# A minibinder at the long loop of a rhodanese domain

A tryptophan stands in a long, proline-rich loop of the target, a rhodanese domain-containing protein from Alphaproteobacteria. That loop forms most of the site for a 68-residue minibinder.

Target sequence: MPRRRLAFLASALLLLAGAGEEVGWPEGGGFRTDDYRAPTPLTVPGGRTIDTQEARALFERRGAVWMDVLPAARRPEGLAPGALWRPSPRLGIPGSLWLPEAGGGALSPAVEAWFRDTLAGATGGDLGRPVVFYCLADCWRSWNAAKRAAGWGHREVLWYRDGTDGWEAAGLPTEVLHPAPGGP

Starting binder: QDYNFDDPEDEEALDRFFSQFSIRIQDGGSEESQMRWSRRFFRRRGKEDLYEKLKDYFRRVYRLYKGQ

Predicted starting complex, target first:
Amino acid sequence: MPRRRLAFLASALLLLAGAGEEVGWPEGGGFRTDDYRAPTPLTVPGGRTIDTQEARALFERRGAVWMDVLPAARRPEGLAPGALWRPSPRLGIPGSLWLPEAGGGALSPAVEAWFRDTLAGATGGDLGRPVVFYCLADCWRSWNAAKRAAGWGHREVLWYRDGTDGWEAAGLPTEVLHPAPGGP
Amino acid sequence: QDYNFDDPEDEEALDRFFSQFSIRIQDGGSEESQMRWSRRFFRRRGKEDLYEKLKDYFRRVYRLYKGQ
Repeated sequence: MPRRRLAFLASALLLLAGAGEEVGWPEGGGFRTDDYRAPTPLTVPGGRTIDTQEARALFERRGAVWMDVLPAARRPEGLAPGALWRPSPRLGIPGSLWLPEAGGGALSPAVEAWFRDTLAGATGGDLGRPVVFYCLADCWRSWNAAKRAAGWGHREVLWYRDGTDGWEAAGLPTEVLHPAPGGP
Repeated sequence: QDYNFDDPEDEEALDRFFSQFSIRIQDGGSEESQMRWSRRFFRRRGKEDLYEKLKDYFRRVYRLYKGQ
């Protein structure tokens, strides 16, 4: 057996591994279920990534549904009733529906139904209605929510990857958001 | 924690802190990583003394989230 064949096989394997590792989400098709601060891909399956300029233009024209999926700053269970806990309100894009639990990778049936029903209500059952999903910059939760909505058949899913970090950096207005009704 | 909140800048810093602290714990990471971030949060705002007074409380809150 020539040693050149072993070297070629090793080179071919490295080439294939290198090509596969250039994909932004190497496990393909799954939702992120932990480490939501890890770097996100630049794209989302079944949706389109938008920047702050496009998000601003959509906001000014109206007609899109805006979904904030940043988690709520929940009081931890077991914290004494008088213990110090006072998070700031969520400041989001005006007119957004806020679904704090909807960006998880693994949703309970109750949370999934709540997300799906709220989205259906907001779009009037129109799968062609544009829907923008956001949270912060580098936030897998908006990626998850966008992917899930696309999986339900929404055809105009927009992922605003920079979220309120980008929005506020551009000096654009925010408002206090409260969680949509019927949530956990 | 018997901290007096007569200083409005301290209260505002804590309100912002707890919003971010809660989300960061939910996003994962180790206790020590979270405590390092917490110290930086207050240091950048000139509030290191507030962090030093409350750091044991912040660890306790982290551990409640993690079920420890």

All structures and changes in binding here are computed predictions, unconfirmed by measurement. Each design mutates the incumbent, the best binder so far, and is compared with it.

## The first helix and the long loop

The binder's Gln26 hydrogen-bonds to the backbone of target Ala72 and, through its own backbone, to Arg141. Does Q26L give better predicted affinity than the starting binder has?

Result: No, poorer predicted affinity. Leucine only grazes the target, and binder Ser22 and Asp27 lose their respective polar links to target Arg74 and Arg37. The glutamine amide probably helps secure this end of the helix.

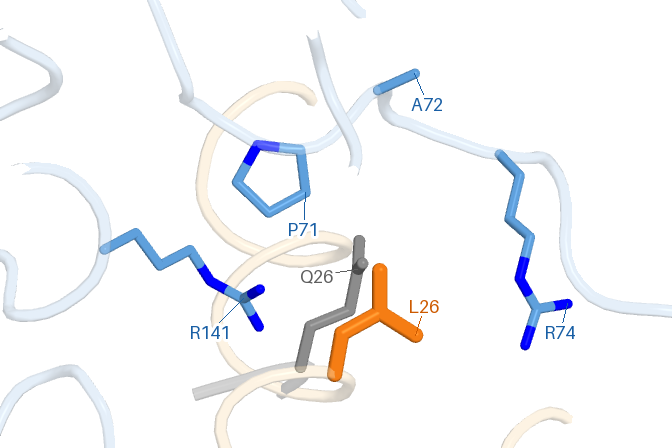
Q26L near target Pro71, Ala72, Arg74 and Arg141, with the old side chain gray, the new one orange and target residues blue. Throughout, dashed lines are the polar contacts of just the one model drawn; some don't hold up in repeat predictions, and the text doesn't count them.

The binder's Ser19 hydrogen-bonds to the backbone of target Ser88. Does S19Y favor binding or disfavor it?

Result: It is predicted to favor binding, and joins the incumbent. Tyrosine lies against target Leu70, Ala73, Pro89 and Arg90 and hydrogen-bonds to the Pro71 backbone. Covering surface beyond serine's reach seems to outweigh the loss of some polar contacts, including the salt bridge from binder Asp27 to target Arg37.

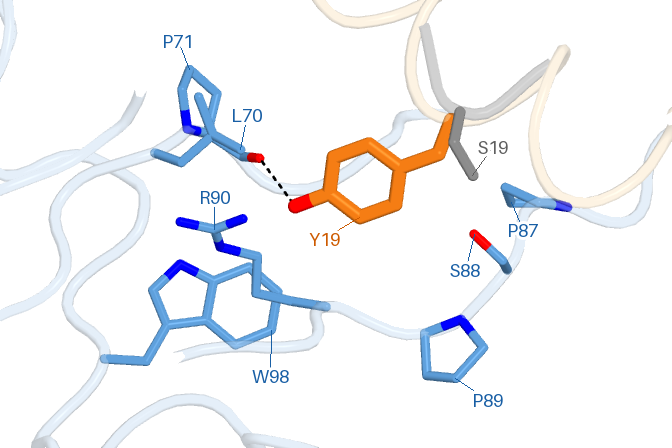
S19Y among target Leu70, Pro71, Ser88, Pro89 and Arg90.

The binder's Tyr19 now occupies that patch, while its Leu64 rests on target Gly78 and Leu79. Is Y19L+L64R predicted to improve on the incumbent?

Result: No, a predicted step backward. Arg64 keeps the same neighbors and adds a hydrogen bond to the target's Gly78 backbone, but Leu19 meets only target Ser88. Losing the tyrosine's broad contact is a plausible cause, though neither mutation is tested alone.

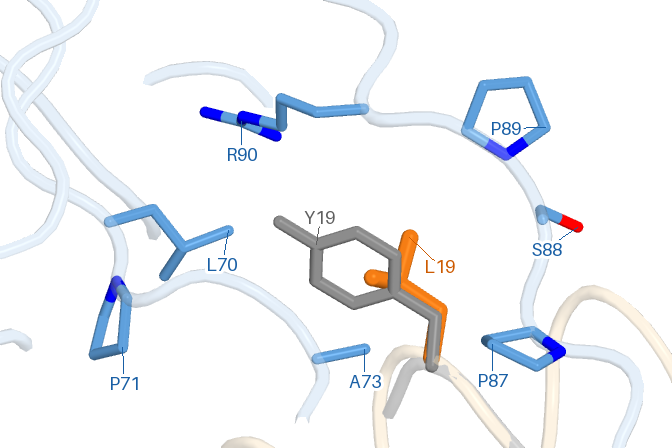
Y19L with target Leu70, Pro71, Ala73, Ser88, Pro89 and Arg90.

## The third helix

The binder's Tyr57 touches target Leu79, Ala83 and Leu84 and hydrogen-bonds to the Leu84 backbone. Its Val61 just brushes target Pro76, Leu79 and Trp85. Should Y57H+V61I be a priority to make?

Result: Yes, predicted binding rises, and both mutations are kept. His57 retains the hydrogen bond and packing with target Leu84, while Ile61 settles against Trp85. Isoleucine's extra carbon may close a gap, but this design cannot divide the credit.

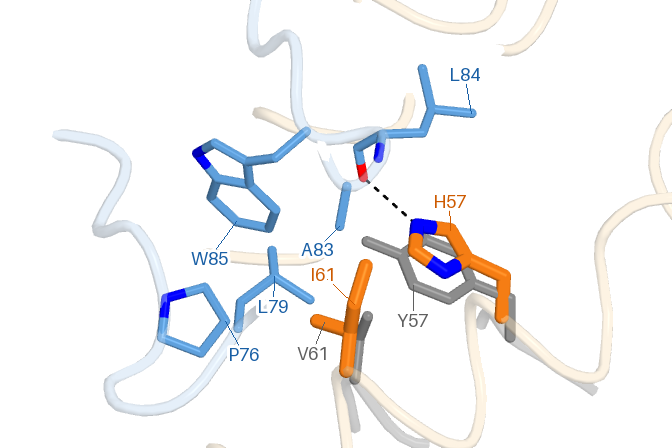
Y57H+V61I beside target Pro76, Leu79, Ala83, Leu84 and Trp85.

## The first helix and the N-terminal loop

The binder's Glu11 forms a salt bridge with target Arg86, and its Tyr19 covers the patch around target Leu70 and Pro89. Does E11R+Y19W give better affinity than the incumbent has?

Result: No, predicted affinity is about equal, so the incumbent stays. Arg11 lies against target Arg86 despite their like charges, and Trp19 contacts target Leu70, Pro87 and Ser88. The salt bridge may be dispensable and another aromatic ring acceptable, or opposing effects may cancel.

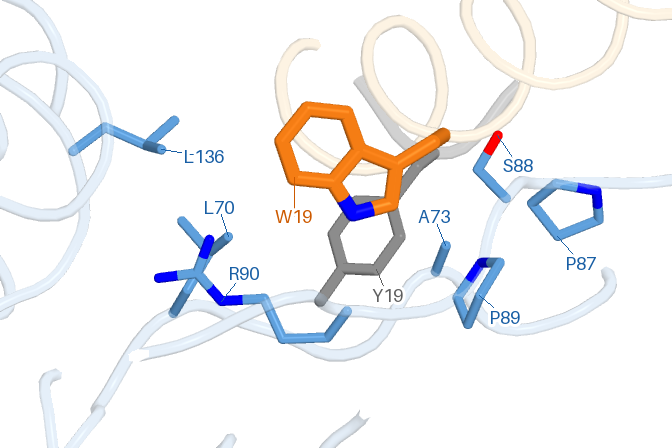
Y19W near target Leu70, Pro87, Ser88 and Pro89.

The binder's Phe18 nestles against target Leu84, Trp85, Arg86 and Pro87. Does F18R favor binding or disfavor it?

Result: It strongly disfavors predicted binding and is dropped. The binder cannot be placed reliably, so its new contacts are unknown. A likely explanation is the cost of burying a charge in a largely nonpolar spot beside a target arginine.

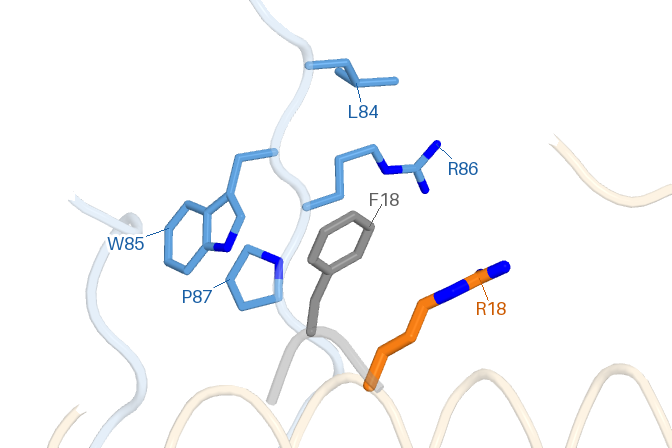
F18R with target Leu84, Trp85, Arg86 and Pro87.

Tyr3, in the binder's N-terminal loop, leans on target Leu84. Is Y3R predicted to be an improvement?

Result: No, the prediction is roughly equal, and Tyr3 stays. Arginine finds no lasting contact with the target, which suggests that this peripheral packing contributes little.

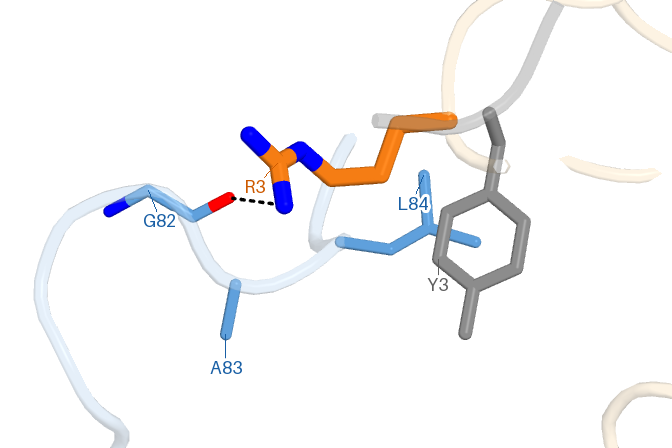
Y3R near target Gly82, Ala83 and Leu84.

With binder Tyr3 still against target Leu84, does Y3F deserve priority?

Result: Not particularly, as predicted binding is unchanged, and the incumbent stands. Phenylalanine preserves the contact, so the hydroxyl appears unnecessary.

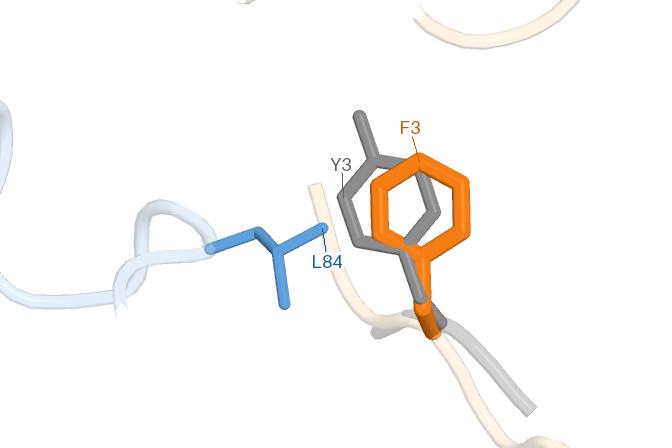
Y3F beside target Leu84.

The binder's Phe18 spans the target stretch from Leu84 to Pro87. Does F18M give better affinity than the incumbent has?

Result: No, computed affinity is about equal, and Phe18 remains. Methionine reaches the same residues. Elsewhere, binder Leu14 gains contact with target Leu84, and binder Tyr65 leaves target Trp85. Set beside the arginine outcome, this suggests that position 18 needs nonpolar bulk, with or without a ring.

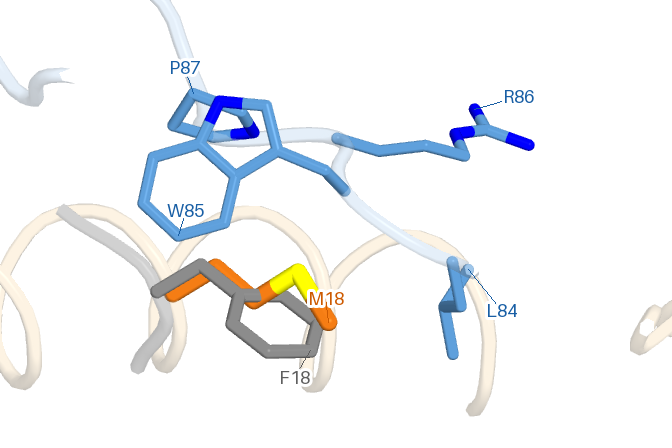
F18M against target Leu84, Trp85, Arg86 and Pro87.

The binder's Ser22 sits against target Ala73 and Trp85 and hydrogen-bonds to the Arg74 backbone. Does S22W help binding or hinder it?

Result: It greatly hinders predicted binding and is discarded. No dependable bound arrangement emerges. An indole probably cannot fit the space that serine occupies, and the mutation also removes the hydrogen-bonding hydroxyl.

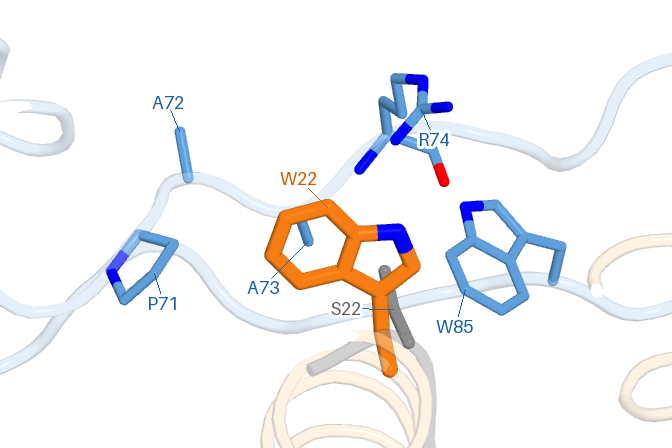
S22W among target Pro71, Ala72, Ala73, Arg74 and Trp85.

The binder's Glu11 still pairs its charge with target Arg86. Is E11L predicted to improve on the incumbent?

Result: Yes, a predicted improvement, and it is carried forward. Leucine trades the salt bridge for packing against the same arginine. Exposed salt bridges often yield little because water competes for both partners, so contact with arginine's hydrocarbon stem may be worth more. That would also fit the apparent tolerance of Arg11 in the earlier pair.

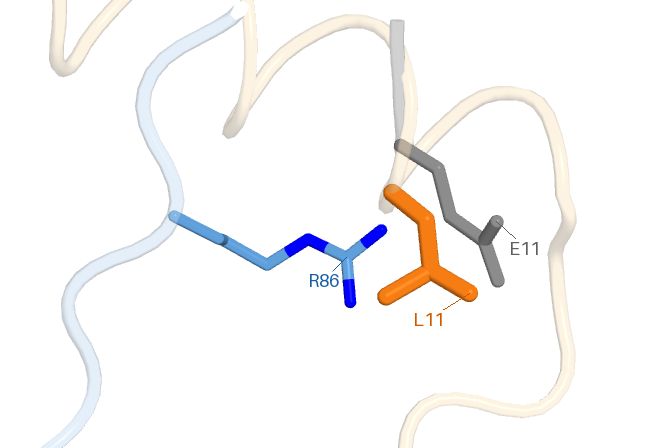
E11L beside target Arg86.

## Across the first and third helices

The binder's Tyr19 covers the target's Leu70 patch and hydrogen-bonds to the Pro71 backbone. Its Tyr65 touches target Arg74, Pro76 and Trp85 and hydrogen-bonds to the Arg74 backbone. Should Y19W+Y65Q be prioritized?

Result: No, predicted binding falls, and neither mutation is kept. Trp19 meets target Leu70, Pro87, Arg90 and Leu136 but lacks the bond to Pro71. Gln65 keeps the hydrogen bond at its position but packs only against target Pro76. Since Y19W also appears in a neutral pair, losing the ring at 65 may matter, although that effect is not isolated.

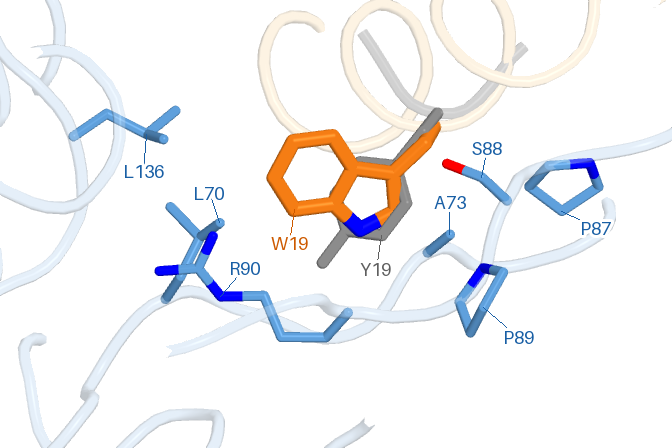
Y19W with target Leu70, Pro87, Arg90 and Leu136.

Binder Tyr65 thus keeps its place by target Arg74, Pro76 and Trp85. Does Y65W give better affinity than the incumbent has?

Result: No, expected affinity is about equal, and tyrosine stays. Tryptophan rests on target Arg74 and Pro76, without the hydrogen bond or the Trp85 contact, while binder Leu14 gains contact with target Arg86. Either aromatic side chain seems adequate here.

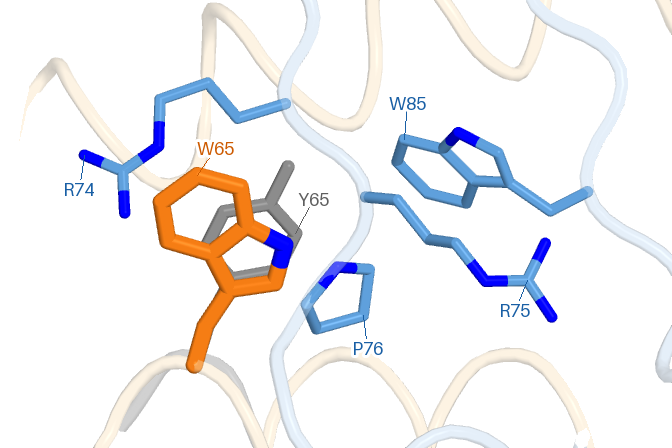
Y65W near target Arg74, Arg75, Pro76 and Trp85.

The binder's His57 touches target Leu84 and hydrogen-bonds to its backbone. Does the reversion H57Y favor binding or disfavor it?

Result: It disfavors predicted binding, so His57 is retained. Tyrosine makes the same interactions and also reaches target Leu79, so the contacts do not explain the decline. This design does isolate a preference for histidine when binder Ile61 is present.

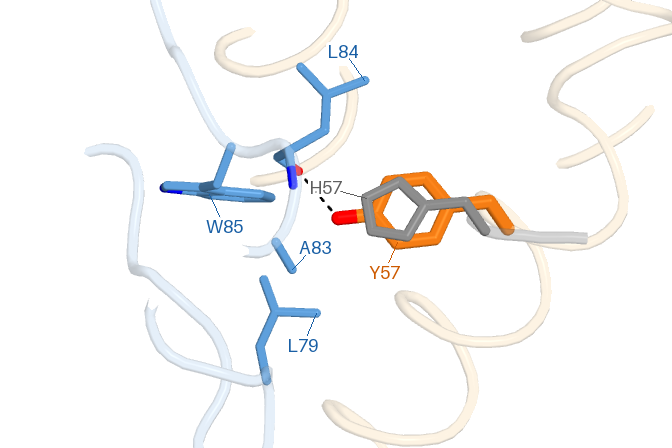
H57Y beside target Leu79, Ala83, Leu84 and Trp85.

Ile25, in the binder's first helix, has no persistent contact with the target. Is I25L predicted to be an improvement?

Result: Yes, a predicted improvement, and it enters the incumbent. Leucine likewise makes no lasting target contact. Binder Leu14 gains target Arg86 and binder Ile61 gains target Pro76, while binder Tyr65 loses its hydrogen bond and its packing with target Pro76 and Trp85. The helices may settle differently, but the contacts offer no clear explanation.

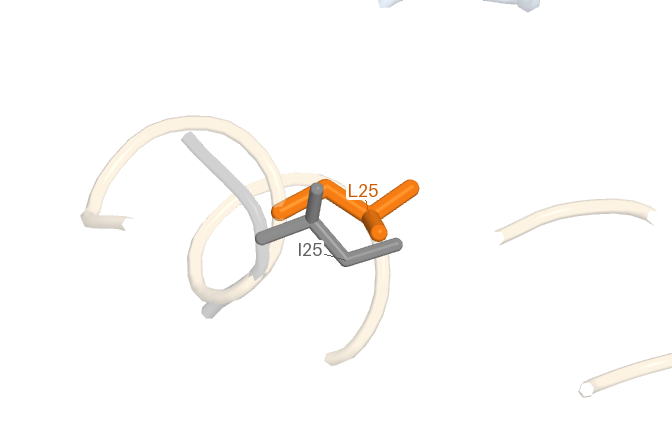
I25L, with no target residue close enough to be drawn.

The binder's Ile61 now fits against target Pro76, Leu79 and Trp85. Should I61F be a priority to make?

Result: No, predicted binding falls sharply, and Ile61 stays. The modelled complex is too uncertain to assign contacts. A rigid phenyl ring probably overfills a space that accommodates valine or isoleucine.

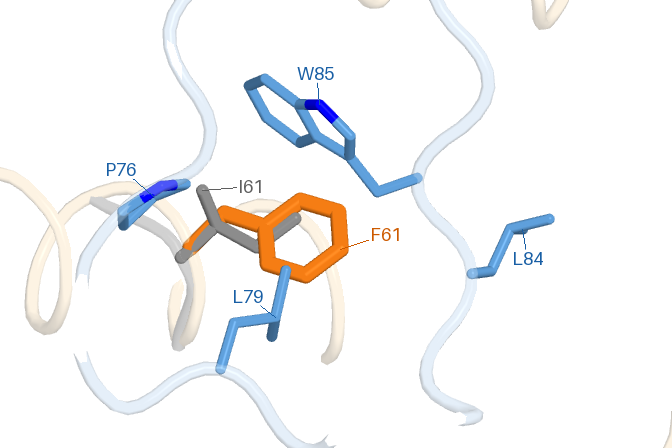
I61F laid onto the earlier design's pose, with target Pro76, Leu79, Leu84 and Trp85.

## The whole interface

The best design carries E11L+S19Y+I25L+Y57H+V61I. It is predicted to bind far better than the starting binder, and its interface is modelled with confidence.

Final binder: QDYNFDDPEDLEALDRFFYQFSIRLQDGGSEESQMRWSRRFFRRRGKEDLYEKLKDHFRRIYRLYKGQ

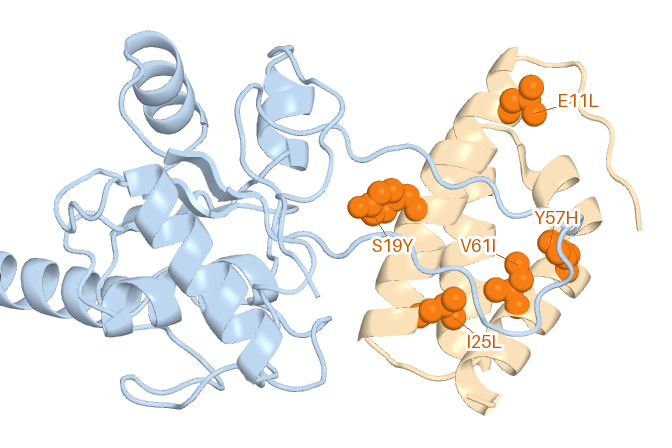
The final complex, with the target pale blue, the binder pale orange and side chains that differ from the start as orange spheres.

What does this target want from a binder? The predictions favor closely fitted packing around its Leu84, Trp85 and Arg86, supported by hydrogen bonds to the loop's backbone. On the binder's first helix, that means leucine at 11, phenylalanine or methionine at 18, and tyrosine at 19 reaching toward target Leu70 and Pro71. A small serine at 22 and a polar glutamine at 26 are worth keeping, and leucine at 25 seems to help indirectly. Binder Asp27 forms salt bridges with target Arg37 and Arg141 in the final model, though no mutation tests their value.

On the third helix, the predictions favor histidine at 57 with isoleucine at 61, and accept tyrosine or tryptophan at 65. Position 3, in the binder's loop, appears permissive. They argue against leucine at 26, and most strongly against arginine at 18 or a bulky ring at 22 or 61, all positions that press on the target's Trp85.